A phenylalanine on a β-strand, flanked by small residues and neighbouring a helix, distinguishes this site on the target, a DUF1491 family protein from Hyphomicrobiales. The binder was a nanobody of 118 residues.

Target sequence: MRITSELFVSQLMRRVFNDGGFAAVERKGAESAGAIYIVTRDRLGQVTLYAPAFQSLVEESGTRAFVREAQTEEVEFRARFEREARFDPDFWLVEIETSEPEKYLEILEA

Starting nanobody: QVQLQESGGGLVQAGGSLRLSCAASGSLSENDTTGWYRQAPGKEREFVAAIPFKTLTIYADSVKGRFTISRDNAKNTVYLQMNSLKPEDTAVYYCAVLIGRSSRNTYWGQGTQVTVSS

Backbone model:
């Protein structure tokens, strides 16, 4: 049984904060089951998106898995999610400050 | 662009309480992350509590159940209620705010000293 999206986000952010990183909710989604997107940014401003894995990959034991997408520029990233927000109000967008996202996220190879 | 001023620190005996305030010079939005960190002499700064969004609150394990973070948006002020204080809570407490869409817009206050005597 999978924990709620809000609980997952809060637990994730706590781990990042405890390690001395910073985290922010850029967009709040639906508390129970909103899709969760995680972003990281490097020092050069490149944005890496971690998108939820397919439903069959996340149905076990309340664990959520992610797939890493190719890096983009900030402008392209913002335009993508600004458009998507108009059509899908339920997703979460959360930034975490880390050079080691695999420490916090279960990342599957595509 | 945003100035943060902490207040409410001081000397208190173990088991006592203090309430810290952090007044922001500009308007805070619901998407701004606000929080408290602390640094004891000779140690690295550590996370205490944060409000990353509206009413969502996150605490370090060492303060959970004893400290409560809150925010008054009308006053642009973040609070940290500290109960059951212990000597290990002695530190300079810093307010922090992450403004906007980028983590590089982090603002810090100058800090307020909290000293808990045994």
């Amino acid at each position: 049984m999978r924990i709620t999206s809000e609980l997952f986000v809060s637990q994730l952010m706590r781990r990042v904060f405890n390690d001395g990183g910073f985290a922010a909710v850029e967009r709040k989604g639906a508390e129970s089951a909103g899709a969760i997107y995680i972003v990281t940014r490097d020092r050069l401003g490149q944005v890496t998106l971690y998108a939820p894995a397919f439903q069959s990959l996340v149905e076990e034991s309340g664990t959520r898995a992610f797939v890493r997408e190719a890096q983009t520029e900030e402008v392209e990233f913002r335009a993508r999610f600004e458009r998507e927000a108009r059509f899908d109000p339920d997703f979460w967008l959360v930034e975490i400050e880390t050079s080691e996202p695999e420490k916090y996220l279960e990342i599957l190879e595509a | 662009q945003v100035q943060l001023q902490e207040s409410g620190g001081g000397l208190v005996q173990a088991g006592g309480s203090l309430r810290l305030s952090c007044a922001a010079s500009g308007s805070l939005s619901e998407n701004d992350t606000t929080g408290w960190y602390r640094q004891a002499p000779g140690k690295e700064r550590e996370f205490v509590a944060a409000i990353p969004f509206k009413t969502l609150t996150i605490y370090a394990d060492s303060v959970k159940g004893r400290f409560t973070i809150s925010r008054d948006n009308a006053k642009n002020t973040v609070y940290l209620q500290m109960n059951s204080l212990k000597p290990e809570d002695t530190a300079v407490y810093y307010c922090a705010v992450l403004i906007g869409r980028s983590s590089r817009n982090t603002y810090w206050g100058q800090g307020t000293q909290v000293t808990v005597s045994s």

All structures were predicted, and each effect was inferred by comparing modelled interfaces rather than measured. Each trial was built on and compared with the best design so far, called the reference. Numbering runs sequentially along each chain and follows no antibody scheme. Substituted residues belong to the binder, and the residues they contact belong to the target.

## Trial 1: Position 58

Ile58→Trp enlarged a CDR2 residue that lay against Ser10, Met13, Arg14 and Phe17 of the target helix. It was predicted to weaken binding. No reliable complex emerged, possibly because the indole was too bulky for this surface.

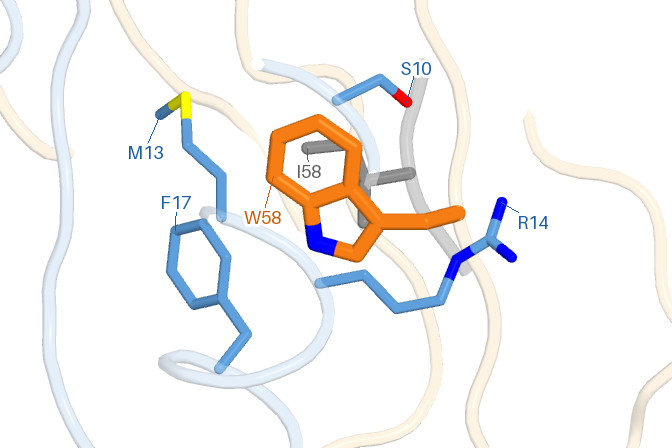
Ile58→Trp beside target Ser10, Met13, Arg14 and Phe17, with the old side chain gray, the new one orange and target residues blue. Throughout, dashed lines are the polar contacts of just the one model drawn; the text goes by what most predictions agree on, which may be fewer bonds.

## Trial 2: Position 58

Ile58→Lys put a flexible, charged chain at the same helix contact. Applied to the reference, it disfavored predicted binding. The binder's placement became uncertain; a positive charge presumably suited neither the hydrophobic Met13 and Phe17 nor the positive Arg14.

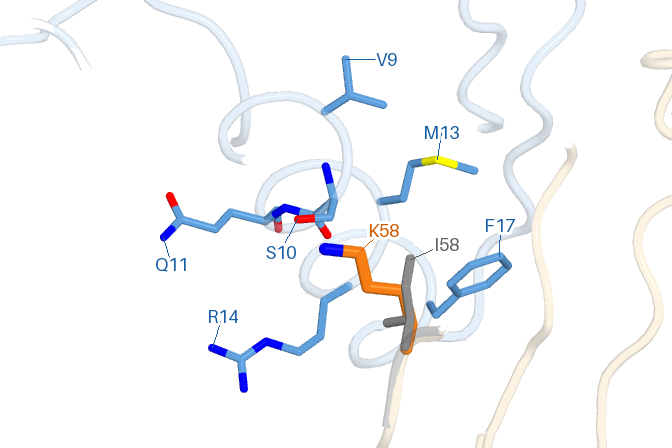
Ile58→Lys, overlaid on the earlier pose, near target Ser10, Met13, Arg14 and Phe17.

## Trial 3: Positions 33, 52 and 98

Thr33→Tyr/Pro52→Ser/Leu98→Val altered Thr33 and Leu98, which both contacted Phe22, and Pro52, which rested on Met13. Thr33 also hydrogen-bonded to the Ala23 backbone. In the computational screen, the combination weakened binding. No dependable model remained to show which substitution was responsible.

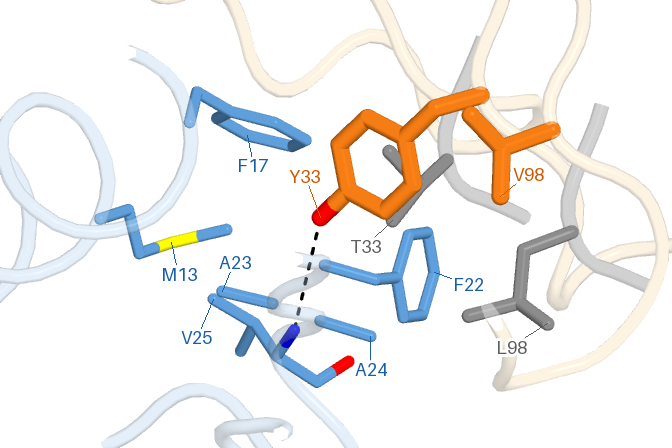
Thr33→Tyr and Leu98→Val near target Met13, Phe17 and Phe22 to Val25.

## Trial 4: Position 102

Ser102→Arg lengthened a CDR3 residue that grazed Arg78 and Glu95. The substitution was neutral with respect to predicted affinity. Arg102 settled against Arg78 as the binder's Arg101 left it, apparently exchanging one like-charge contact for another.

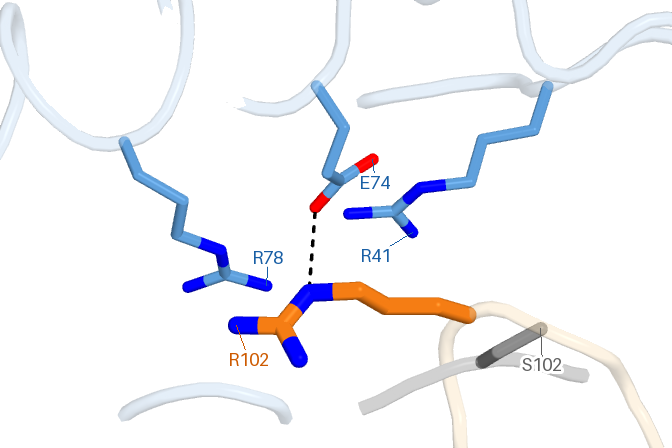
Ser102→Arg with target Arg41, Glu74 and Arg78.

## Trial 5: Positions 56, 58 and 98

Leu56→Gly/Ile58→Leu/Leu98→Arg changed a marginal contact with Glu6 and Ser10, the helix contact at 58, and a partner of Phe22, respectively. Modelled binding weakened. The complex could not be placed with confidence, and the separate effects were unresolved.

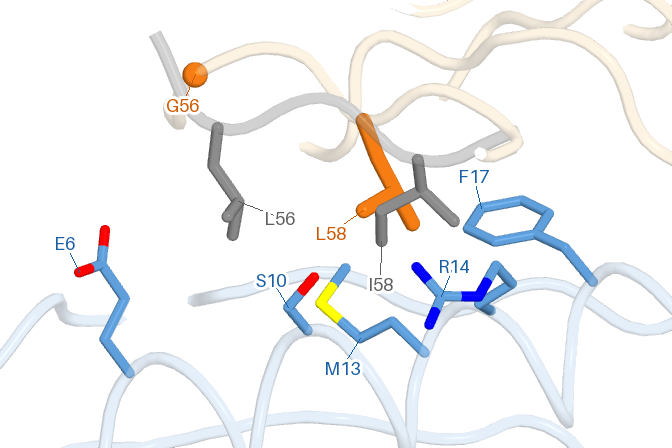
Ile58→Leu and Leu56→Gly beside target Glu6, Ser10, Met13, Arg14 and Phe17.

## Trial 6: Positions 53 and 59

Phe53→Arg/Tyr59→Leu replaced a CDR2 ring lying on Val25 and Lys28 and a tyrosine that brushed Arg14. The pair was essentially binding-neutral in the prediction. The binder shifted, and Arg53 contacted Ala24 and formed a salt bridge with Glu95, perhaps compensating for the lost ring. Leu59 remained peripheral.

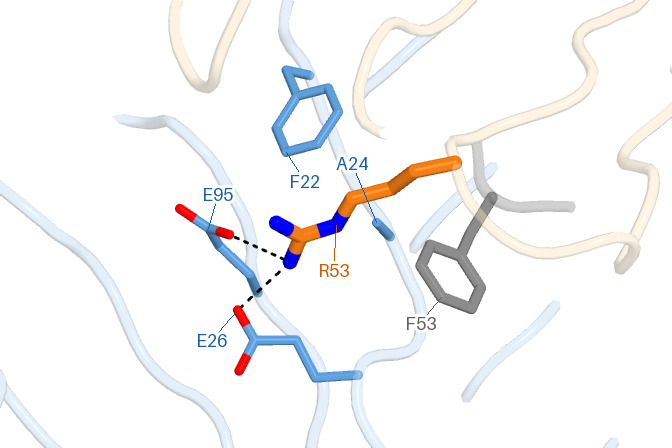
Phe53→Arg near target Phe22, Ala24, Glu26 and Glu95, with the old binder overlaid on the new pose.

## Trial 7: Positions 56, 98 and 102

Leu56→Asp/Leu98→Pro/Ser102→Asn altered the Phe22 contact at 98, together with light contacts from 56 to Glu6 and Ser10 and from 102 to Arg78 and Glu95. The set was predicted to weaken binding. No convincing arrangement was found. Proline may have distorted CDR3, or aspartate repelled Glu6, but neither was tested alone.

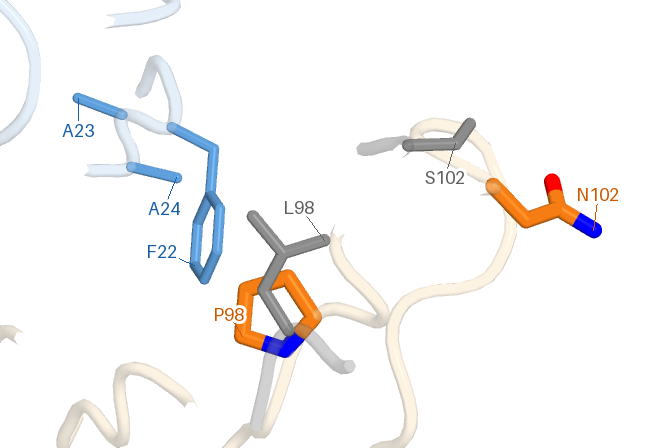
Ser102→Asn and Leu98→Pro, overlaid on the earlier pose, with target Phe22, Ala23 and Ala24.

## Trial 8: Position 33

Thr33→Ser removed a methyl group from the CDR1 residue touching Phe22 and the Ala23 backbone. Predicted affinity was about the same. Serine kept both interactions and added Ala24, suggesting that the methyl was dispensable. Small gains elsewhere, including a hydrogen bond from the binder's Tyr37 to the Gly21 backbone, brought no clear benefit.

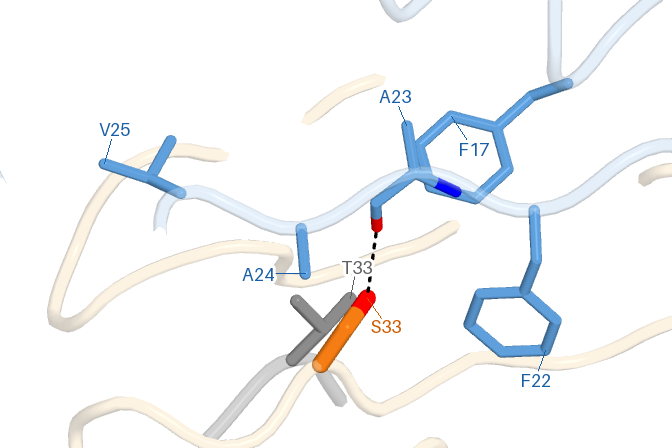
Thr33→Ser with target Phe17 and Phe22 to Val25.

## Trial 9: Positions 33, 53 and 103

Thr33→Leu/Phe53→Tyr/Ser103→Arg enlarged residues that touched Phe22 and Ala23, Val25 and Lys28, and, faintly, Glu95, respectively. Binding was computed to weaken, and no trustworthy complex resulted. As in trial 3, a larger residue had replaced the small hydroxyl-bearing one at 33, a possible but unisolated cause.

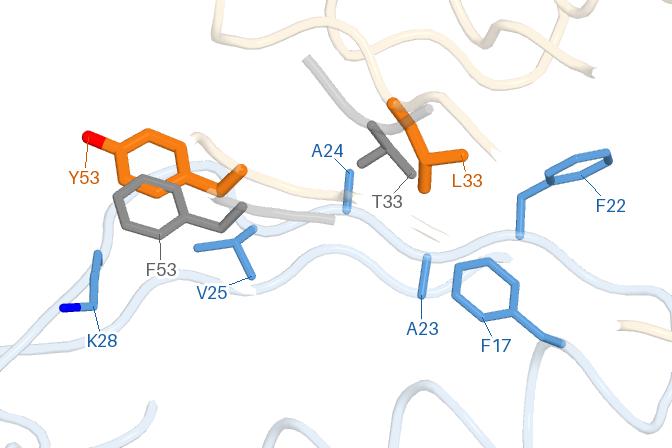
Thr33→Leu and Phe53→Tyr near target Phe17, Phe22 to Val25, and Lys28.

## Trial 10: Position 100

Gly100→Tyr added a ring at a CDR3 position with no persistent target contact. It favored predicted binding, and the variant replaced the starting design as the reference. Tyr100 covered Ala24, Val25 and Glu26 and hydrogen-bonded to Glu95. This new surface probably outweighed the losses as the binder shifted, which included its Thr33 bond to Ala23 and its Asp61 salt bridge to Arg14.

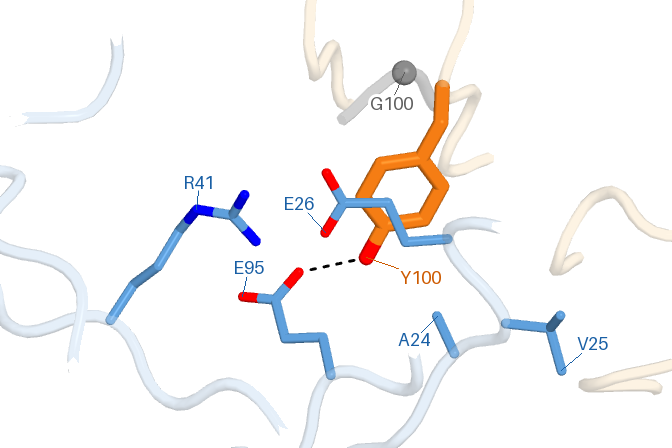
Gly100→Tyr with target Ala24, Val25, Glu26, Arg41 and Glu95.

## Trial 11: Positions 55 and 98

Thr55→Glu/Leu98→Ala changed a CDR2 residue without a lasting contact and shortened the leucine now lying on Phe22 and Ala24. The pair was predicted to strengthen binding greatly, and both substitutions were carried forward.

Ala98 still touched Phe22, while Glu55 had no stable partner. The binder's Tyr37 gained contact with Phe22, its Thr33 bonded to the Val25 backbone, and its Arg104 left the like-charged Arg41. The smaller residue may have let the strand seat better, although a contribution from Glu55 could not be excluded.

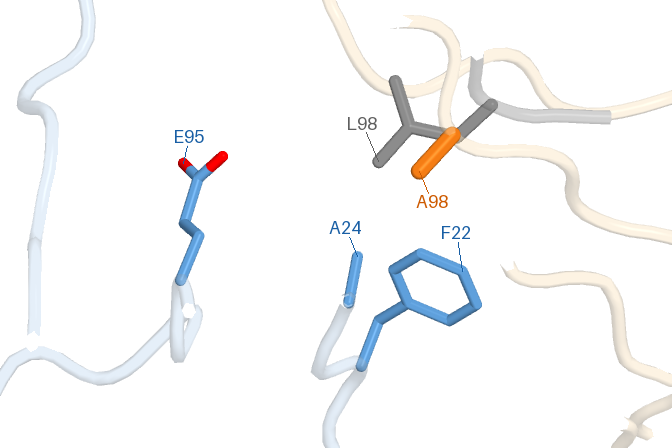
Leu98→Ala with target Phe22, Ala24 and Glu95.

## Trial 12: Positions 28, 103 and 106

Leu28→Ile/Ser103→Val/Thr106→Gly altered a CDR1 residue with no regular contact, a serine skimming Arg78, and a threonine that touched Phe22 and hydrogen-bonded to Glu97. The combination enhanced predicted affinity and became the reference.

In a shifted pose, Val103 lay across Phe22, Ala23, Ala24, Glu95 and Glu97, while Gly106 only grazed Phe22 and Ile28 stayed uninvolved. The binder's Asn31 bonded to the Val25 and Glu26 backbone, and its Thr33 returned to Ala23. Glycine plausibly made room for valine, but no substitution was isolated.

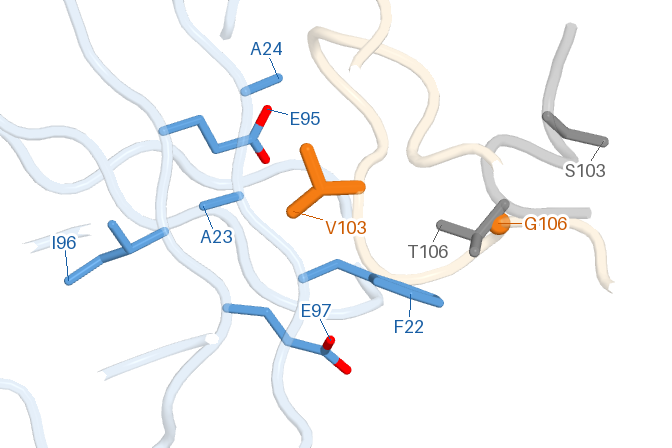
Ser103→Val and Thr106→Gly with target Phe22 to Ala24 and Glu95 to Glu97, the old binder overlaid on the new pose.

## Trial 13: Positions 31, 59 and 104

Asn31→Leu/Tyr59→Gln/Arg104→Lys changed the asparagine bonded to Val25 and Glu26, the tyrosine near Arg14, and an arginine that bonded to the Arg41 backbone and touched Asp42, Arg43 and Glu97. Modelled binding weakened. Leu31 could not form the side-chain hydrogen bonds, Lys104 kept only Arg41 and Glu97, and Gln59 remained marginal. Either of the first two losses could have mattered.

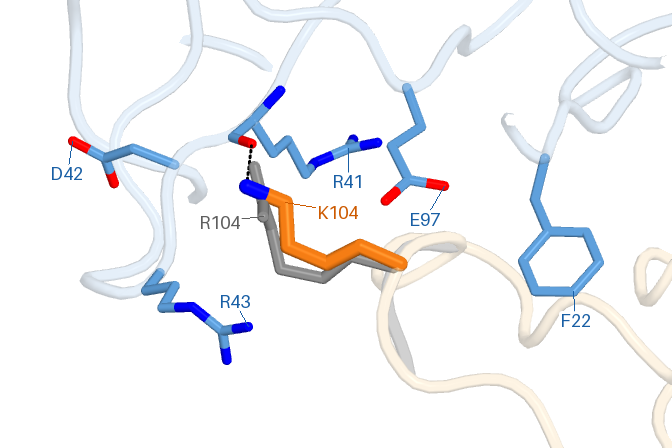
Arg104→Lys with target Phe22, Arg41, Asp42, Arg43 and Glu97.

## Trial 14: Position 106

Gly106→Phe placed a ring where glycine had scarcely reached Phe22. Applied to the reference, it disfavored predicted binding. Phe106 contacted Phe22, Ala24, Glu95 and Glu97, much the same patch that Val103 had covered. The binder moved and its Asn31 lost its bonds to the target backbone, suggesting that the added bulk displaced a better arrangement.

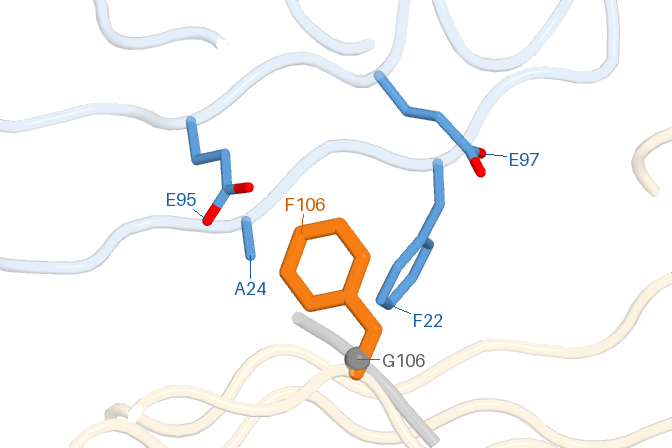
Gly106→Phe with target Phe22, Ala24, Glu95 and Glu97, the old binder overlaid on the new pose.

## Trial 15: Position 31

Asn31→Gln lengthened the amide bonded to the Val25 and Glu26 backbone. It was predicted to leave binding essentially unchanged. Gln31 kept the bond to Glu26 and lay against that residue, which may have offset losing the bond to Val25.

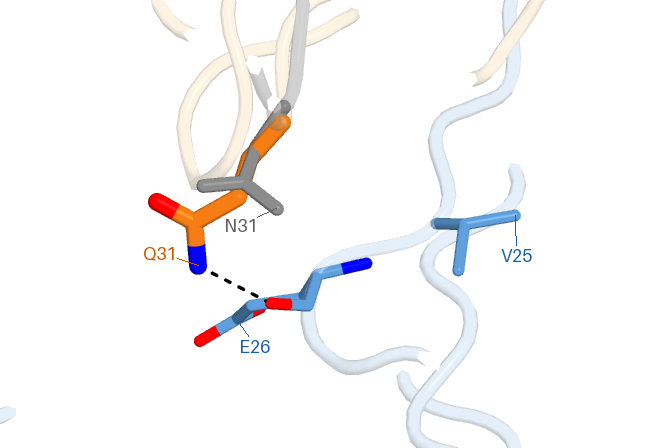
Asn31→Gln with target Val25 and Glu26.

## Trial 16: Positions 31, 53 and 101

Asn31→Ser/Phe53→Gly/Arg101→Gly shortened the backbone-binding asparagine, removed the ring on Val25, Lys28 and Trp92, and removed an arginine salt-bridged to Glu26 but close to Arg41 and Arg78. The substitutions reduced predicted affinity. Ser31 and Gly53 made only faint contacts, while Gly101 kept a backbone bond to Glu95. The binder's Lys54 moved onto Val25 and Lys28, apparently without making up the loss.

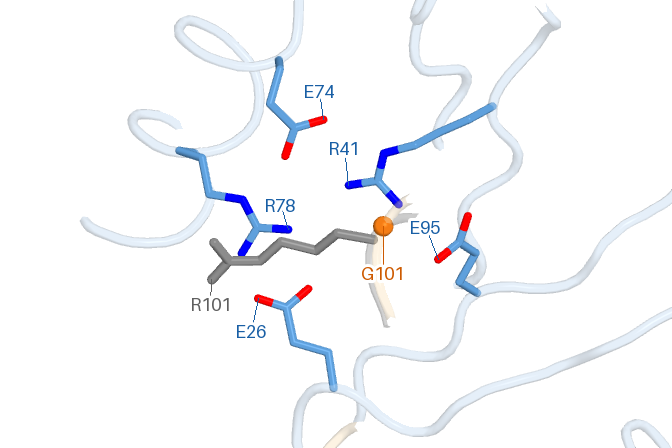
Arg101→Gly with target Glu26, Arg41, Glu74, Arg78 and Glu95.

## Trial 17: Position 53

Phe53→Asn exchanged the ring on Val25, Lys28 and Trp92 for a short amide. Binding was computed to weaken. Asn53 hardly reached Lys28, and the binder's Asn31 lost its Val25 bond, although its Glu55 gained a salt bridge to Lys28. The position probably needed a large side chain, since arginine had been tolerated in the different setting of trial 6.

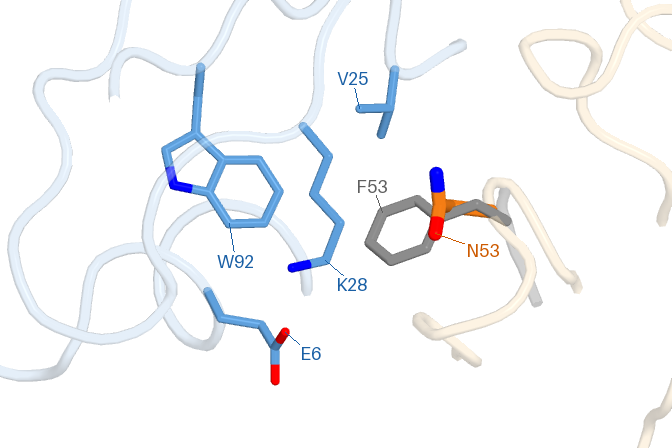
Phe53→Asn with target Glu6, Val25, Lys28 and Trp92.

## Trial 18: Position 58

Ile58→Thr put a smaller, polar residue on Ser10, Met13 and Arg14. It strongly disfavored predicted binding. Thr58 lost Met13 and only brushed the others, and the binder's Phe53 left Trp92. Together with the tryptophan and lysine results, this suggested a need for a closely fitting aliphatic side chain.

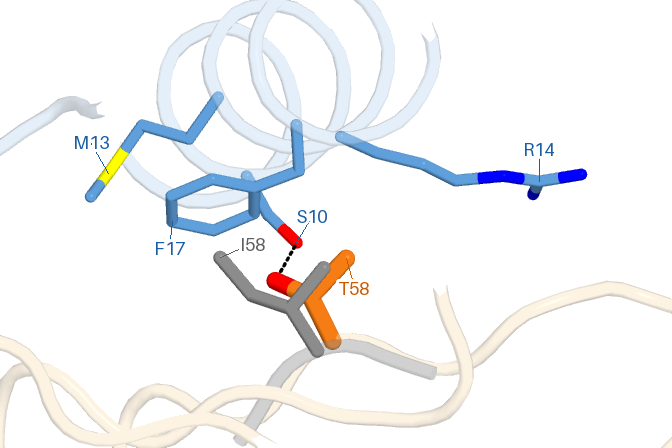
Ile58→Thr with target Ser10, Met13, Arg14 and Phe17.

## Trial 19: Position 101

Arg101→Gly alone removed the side chain paired with Glu26 and near Arg41 and Arg78. In the computational screen, binding was about unchanged. The backbone bond to Glu95 persisted, and the side chain's attraction and repulsion may have cancelled. The decline in trial 16 therefore more likely arose at 31 or 53.

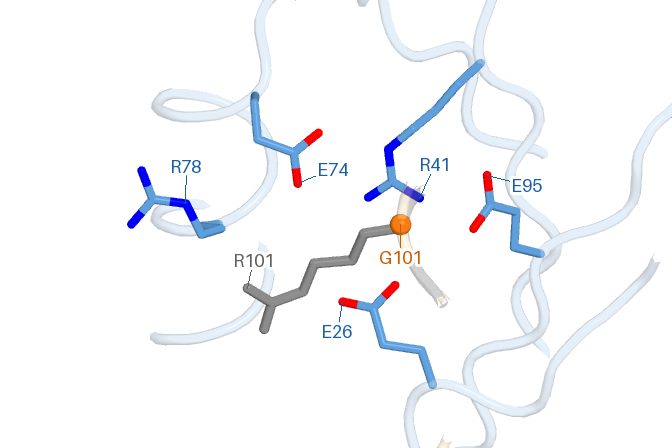
Arg101→Gly beside target Glu26, Arg41, Glu74, Arg78 and Glu95.

## The resulting design

The best design came from trial 12 and carried Leu28→Ile/Thr55→Glu/Leu98→Ala/Gly100→Tyr/Ser103→Val/Thr106→Gly. Its interface was modelled with confidence, and its predicted binding was far better than that of the starting nanobody.

Final sequence: QVQLQESGGGLVQAGGSLRLSCAASGSISENDTTGWYRQAPGKEREFVAAIPFKELTIYADSVKGRFTISRDNAKNTVYLQMNSLKPEDTAVYYCAVAIYRSVRNGYWGQGTQVTVSS

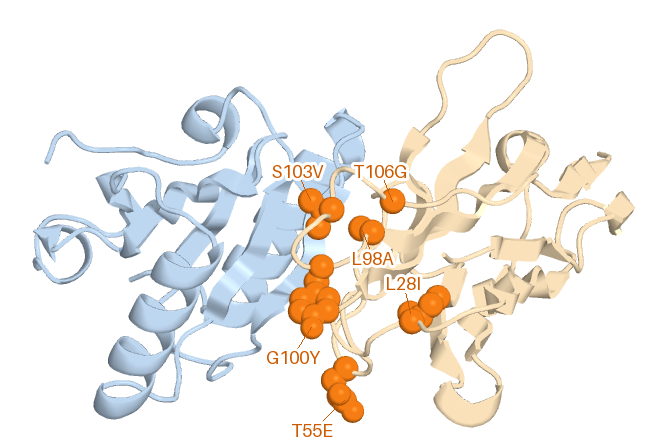
The final complex, with the target pale blue, the binder pale orange and side chains differing from the start as orange spheres.

## What the predictions favored

On the target helix, the predictions favored isoleucine at binder position 58, with the binder's Phe47 and Ala50 on Phe17, Pro52 on Met13 and Asp61 paired with Arg14. Bulky, charged or small polar replacements at 58 all fared worse.

Around target Phe22, the favored design used compact residues, Ala96, Ala98 and Val103, alongside Trp108, and left position 106 as glycine. The rest of that strand suited hydrogen bonds to its backbone, from a small hydroxyl residue at binder position 33 and an amide at 31. It also suited aromatic cover, from the binder's Tyr100 on Glu26 and Phe53 on Val25 and Lys28. CDR3 reached target Glu95 through its backbone, and the side chain at 101 appeared dispensable.

Beyond preserving Ile58, the predictions argued against a short side chain at 53 or a bulky ring at 106. More tentatively, they disfavored enlarging 33 or removing the amide at 31.